# Editing a nanobody against nucleoid-associated protein DCR97_07905

A helical leucine flanked by acidic residues marks this site on the bacterial nucleoid-associated protein DCR97_07905. Nearby lies a glycine-rich loop.

Target: MPKGFGQILNQAKKMQERMQKLQEEMGEKTVEAQSGGGMVTCVVNGKQEIVSLSISNEVWEERDKELIEDLIIAAINEGLNKSKDLFQDELSKITGGMQLPFGL

Starting nanobody: QGQLVESGGGLVQPGGSLRLSCADAGSTFSTSYVGWYRQAPGKERELVARINPEGKPKYADFVKGRFTISRDNAKSTLYLQMNSLKPEDTAMYYCAKFDVSASSEEWFYWGQGTRVTVSA

The predicted pose of the binder on its target:
Amino acid sequence: MPKGFGQILNQAKKMQERMQKLQEEMGEKTVEAQSGGGMVTCVVNGKQEIVSLSISNEVWEERDKELIEDLIIAAINEGLNKSKDLFQDELSKITGGMQLPFGL
Amino acid sequence: QGQLVESGGGLVQPGGSLRLSCADAGSTFSTSYVGWYRQAPGKERELVARINPEGKPKYADFVKGRFTISRDNAKSTLYLQMNSLKPEDTAMYYCAKFDVSASSEEWFYWGQGTRVTVSA
């Protein structure tokens, strides 16, 4: 058996457990994003799940479906980008910037 | 940034035509919704027409095919061709820009307006 093989497997298991805990904790962290100067806002958690979406009455009363849809898309895409950045920042704290083994 | 300058208003007889222009000195024209609103004396401001970044227009019902909105993204300029003008079209006409981006600090901007008077 290769020297240190059991230690490598134990480290990989501990890292996998840290990753699972991180993913669960990221569900409790949120970011906020907006479009149109705050006329549409959204909240996204660290697991890239949309928690809330708010459309201002001012925008709603324009009654322009395409305009509202474009505002929503812009806010959501920004929120998803911020969520991705949040996860990567937290991941780098755990790994010290190293690439994780085993499909992480 | 919303620096919009309207021009092309004036006095015209019923049945006549005018072409309004709106120049945008800002940097987001090509990705914004842009449109025309009007306000007659004693009335609330109302939408005349709006056009999306790709050139798809939307008109108020009272336009009934008499006006055509268009945009030139290369010149950052919005136009309104007004034909078959009626006395009830007399109003102050305003250009408006709606910035839908995530980086925008403000929802919309508009100019000082250009006066259109339709009288015999």

Numbering runs sequentially along each chain. Initially, binder Y33 rests against target L67 and D70, binder R50 and K56 pair with acidic side chains, and CDR3 reaches the target's G36–G37 loop.

Structures and outcomes are computed, not measured, with binding changes reflecting how a model scores each interface. Each trial edits the incumbent, the best binder so far, and only edits that beat it carry forward.

## Trial 1: D99R, V100H, S101H, F108Y

What do these CDR3 edits do together?

Prediction: Modelled binding is reduced. Binder H100 keeps valine's contact with target L71, adds D70, and takes over binder S101's backbone hydrogen bond to target G36. Binder H101 meets target A74, while R99 and Y108 lack steady partners. Binder Y37 loses its hydrogen bond to target E62, which may contribute.

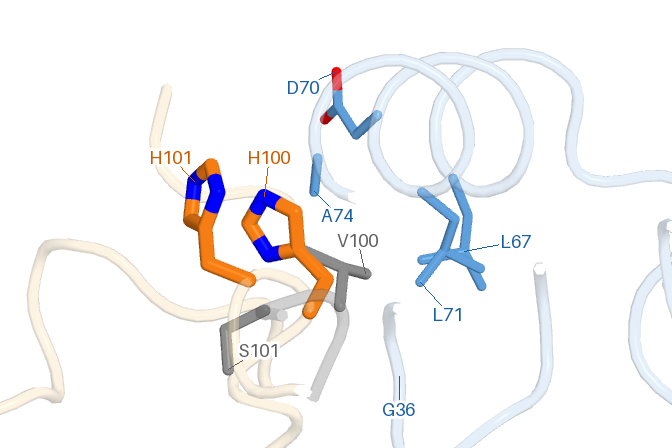
V100H and S101H (old side chains gray, new orange) with target G36, D70, L71 and A74 (blue). The close-ups each come from a single predicted structure, whose polar contacts are dashed; the text counts only contacts that most of the models share.

## Trial 2: V34I, A102P

What about isoleucine in CDR1 and proline in CDR3?

Prediction: Expected binding is essentially unchanged, so the incumbent stays. Binder position 34 has no steady contact either way. Proline retains alanine's contact with target E78, adding A74 and a backbone hydrogen bond to target Q34, without evident net benefit.

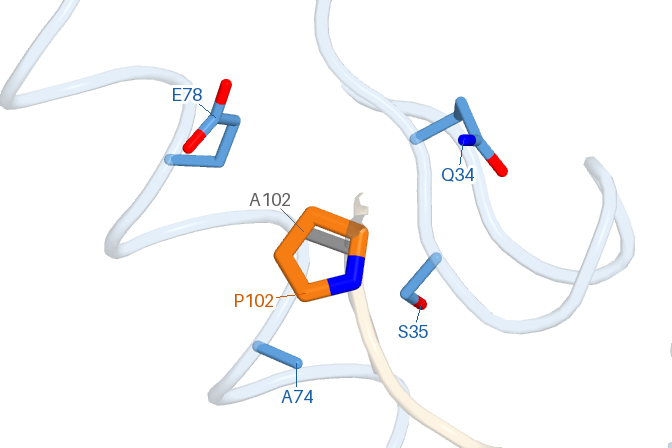
A102P with target Q34, A74 and E78.

## Trial 3: Y33M, N52K, D99L, S101G

How does editing all three CDRs fare?

Prediction: The variant is far less likely to bind, by the model, and cannot be placed reliably. Previously, binder Y33, N52 and S101 hydrogen-bonded to target D70, E66 and G36, respectively, and binder D99 grazed G36. Disturbing these bonds may matter, but no edit is isolated.

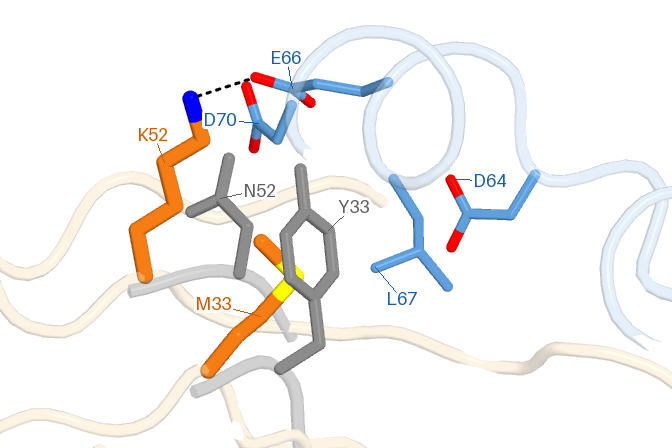
Y33M and N52K with target E66, L67 and D70.

## Trial 4: Y33I, K58S

What follows from two smaller side chains?

Prediction: Computed binding is greatly reduced, with no dependable pose. Isoleucine lacks the tyrosine's ring and cannot make its hydrogen bonds to target E66 and D70. Serine is probably too short to reach target R63's backbone as lysine does.

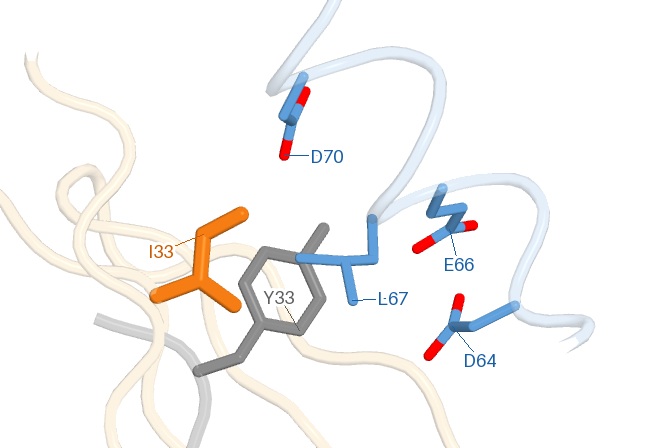
Y33I with target E66, L67 and D70.

## Trial 5: A102P, S104A

What if proline comes with a nearby alanine?

Prediction: The pair is predicted to stabilize the complex and joins the incumbent. Proline adds target A74 to the E78 contact. Binder A104 stays against target G36 but lacks serine's backbone bond to G37. Comparison with trial 2 suggests that S104A matters, though neither edit is tested alone.

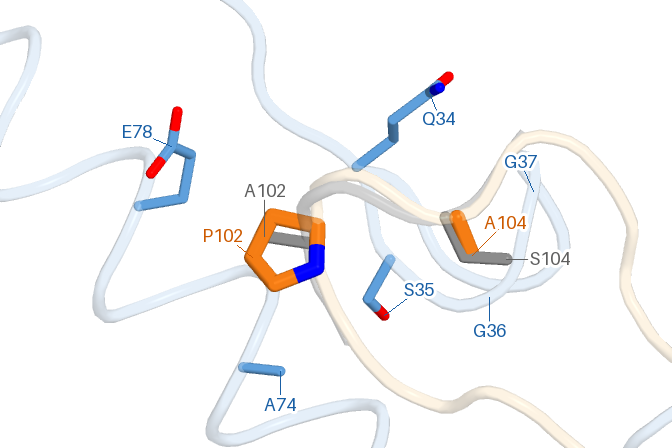
A102P and S104A with target G36, G37, A74 and E78.

## Trial 6: P102Y

How does an aromatic ring compare with proline?

Prediction: It is far inferior by the score. Proline nestles against target A74 and E78, whereas tyrosine only brushes G36, G37 and E78. Binder S101 and A104 lose their hold on target G36, suggesting that the bulk displaces CDR3.

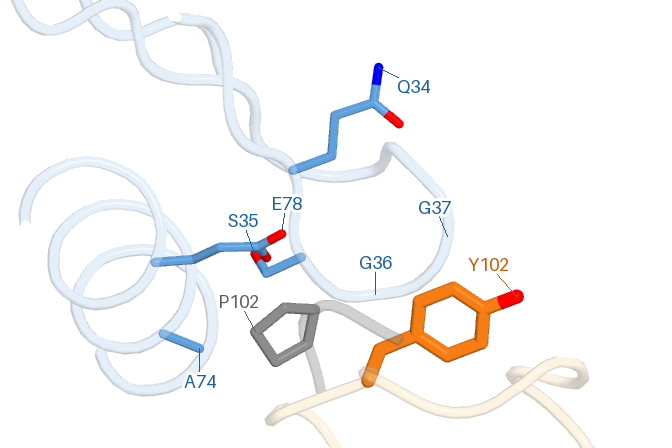
P102Y with target G36, G37, A74 and E78.

## Trial 7: Y33H, P102N

How do histidine and asparagine fare here?

Prediction: Modelled binding is reduced. Histidine keeps tyrosine's hydrogen bond to target D70 but loses the one to E66's backbone. Asparagine trades proline's contacts with target A74 and E78 for backbone bonds to G36 and G37. Binder W107 also loses its hydrogen bond to target E58.

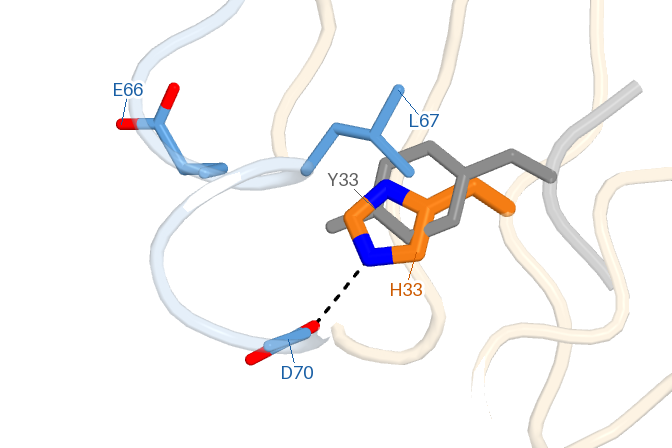
Y33H with target E66, L67 and D70.

## Trial 8: F98I

What does a branched side chain do early in CDR3?

Prediction: The variant is more likely to bind, by the model, and becomes the incumbent. Phenylalanine has no steady partner, but isoleucine meets target L67, plausibly a better hydrophobic fit. Binder Y33 gains a hydrogen bond to that leucine's backbone, although binder W107 loses its L67 contact and its bond to target E58.

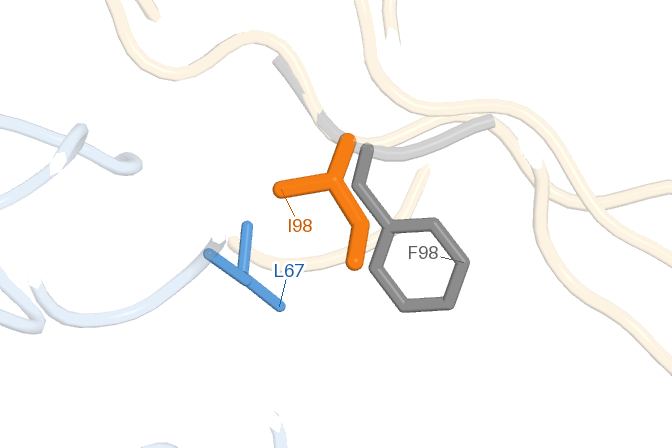
F98I with target L67.

## Trial 9: P102I

Can isoleucine stand in for proline?

Prediction: The edit is predicted to destabilize the complex. Both residues touch target A74 and E78, so contacts do not explain this. Proline's ring may help by restraining the loop.

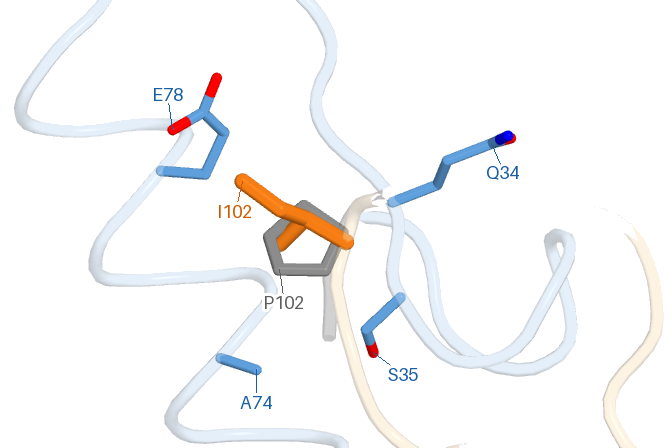
P102I with target A74 and E78.

## Trial 10: Y33M, A104S

What happens with methionine in CDR1 and serine in CDR3?

Prediction: Expected binding is sharply reduced, and the pose is uncertain. Serine adds polarity where alanine touches target G36, while methionine removes the ring lying against target L67 and D70. Trial 3 shares Y33M, making it the likelier cause, though unproven.

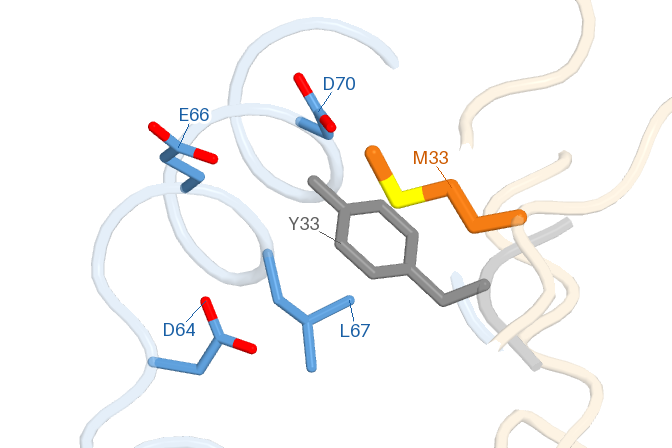
Y33M with target E66, L67 and D70.

## Trial 11: Y33D

How does an acidic side chain fare at position 33?

Prediction: It is predicted to destabilize the complex severely. Tyrosine's packing and hydrogen bonds disappear, and aspartate sits near target D70, where like charges probably repel. Binder R50 also loses its salt bridge to target E62.

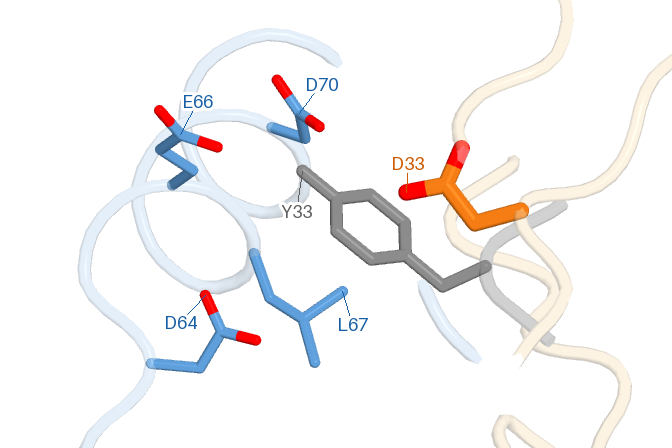
Y33D with target E66, L67 and D70.

## Trial 12: E105S

What does removing a CDR3 charge do?

Prediction: Computed binding is about the same, and the incumbent stays. Glutamate and serine both merely skim target G37, so this charge seems unimportant.

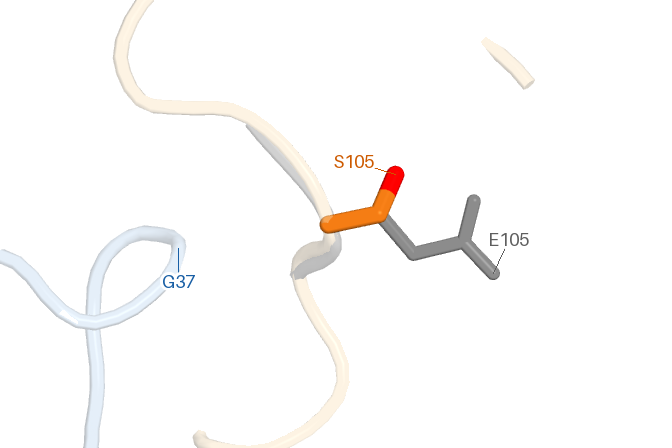
E105S with target G37.

## Trial 13: N52S, A104S, E105P, F108G

How do these CDR2 and CDR3 edits combine?

Prediction: The variant is inferior by the score. Binder S52 loses asparagine's hydrogen bond to target E66, and binder S104 exchanges contact with target G36 for a backbone bond to G37. Binder positions 105 and 108 contribute little contact, though proline and glycine could alter the loop's shape.

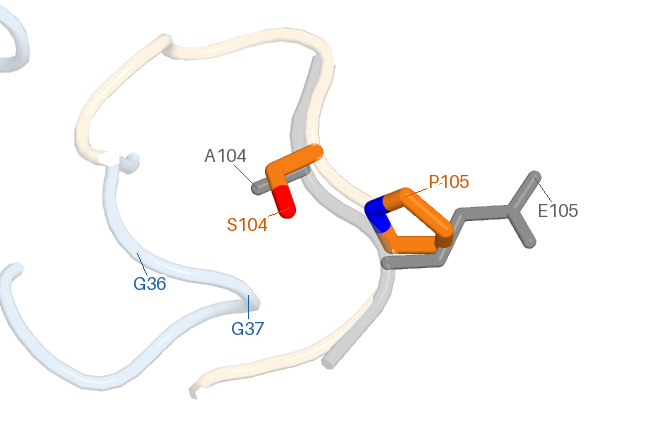
A104S and E105P with target G36 and G37.

## Trial 14: E54K, I98L, S103G, E106N

What if leucine and glycine accompany two charge edits?

Prediction: Modelled binding is reduced. Leucine touches target L67 as isoleucine does. Binder positions 54 and 103 still lack steady partners, and 106 remains marginal beside target G37. The contacts offer no clear explanation.

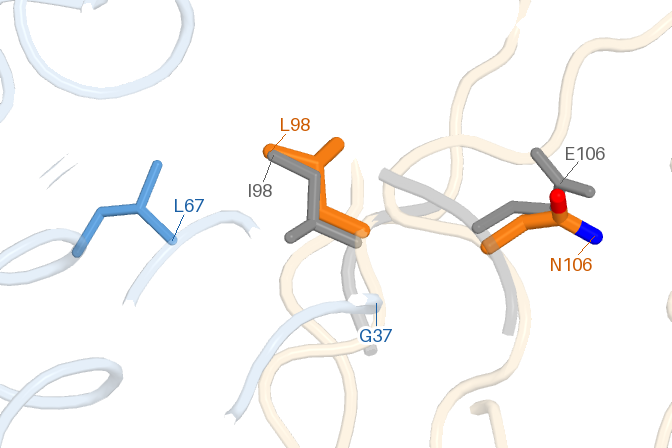
I98L and E106N with target G37 and L67.

## Trial 15: R50G, K58A

What happens when two basic CDR2 residues shrink?

Prediction: The variant is much less likely to bind, by the model, which finds no reliable placement. The edits remove arginine's salt bridges to target E62 and D64 and lysine's hydrogen bond to target R63. This acidic patch probably needs positive partners.

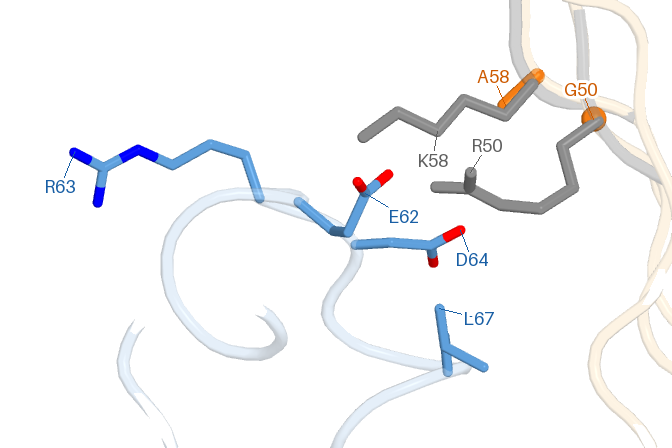
R50G and K58A, overlaid on the earlier design's pose, with target E62, R63 and D64.

## Trial 16: Y33W, V34M, E54K, F108I

How does a larger ring fare alongside three other edits?

Prediction: The variant is superior by the score and becomes the incumbent. Tryptophan lacks tyrosine's bonds to the target backbone, but covers target E66, L67 and D70 and still hydrogen-bonds to D70. Binder M34, K54 and I108 make no steady contacts. Binder R50 gains contact with target L67 as binder I98 loses it. The broader ring or more positive charge may help, but neither is isolated.

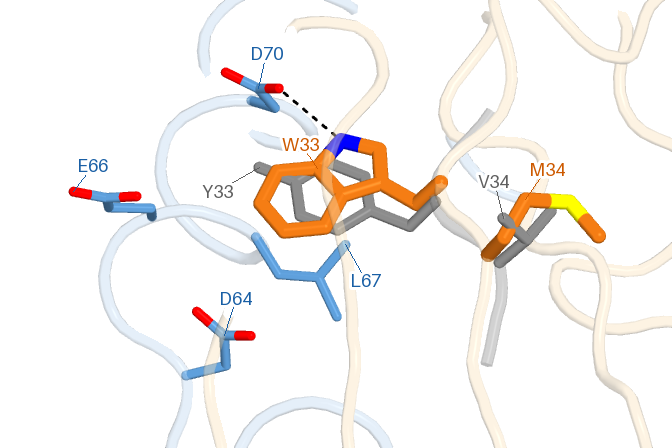
Y33W and V34M with target E66, L67 and D70.

## Trial 17: R50P

What does proline do in place of this CDR2 arginine?

Prediction: Expected binding is greatly reduced, leaving no trustworthy pose. Proline cannot reproduce arginine's salt bridges to target E62 and D64, and it may also distort the backbone.

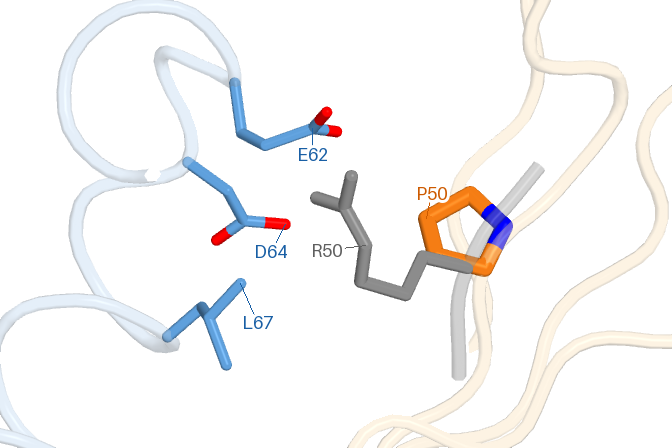
R50P with target E62, D64 and L67.

## What this target wants

The best design comes from trial 16 and is far superior to the start by the score. It carries Y33W, V34M, E54K, F98I, A102P, S104A and F108I.

Final nanobody: QGQLVESGGGLVQPGGSLRLSCADAGSTFSTSWMGWYRQAPGKERELVARINPKGKPKYADFVKGRFTISRDNAKSTLYLQMNSLKPEDTAMYYCAKIDVSPSAEEWIYWGQGTRVTVSA

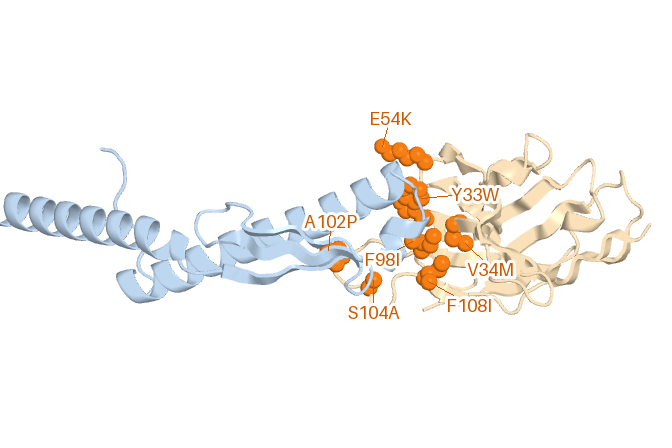
The final complex, with the target pale blue, the binder pale orange and side chains differing from the start as orange spheres.

The predictions favor a large aromatic hydrogen-bond donor, tryptophan or tyrosine, at binder position 33, facing target L67 and D70. They favor basic residues along the acidic patch: binder R50 at target E62 and D64, supported in the modelled interface by binder K56 and K58.

In CDR3, they favor isoleucine over phenylalanine at 98, proline at 102 against the target helix, and probably alanine at 104 beside the glycine loop. Binder V100 and W107 supply hydrophobic contact and Y37 a hydrogen bond, though the latter two are never edited.

The predictions argue against acidic or nonaromatic residues at 33, bulkier side chains at 102, and removing the binder's R50.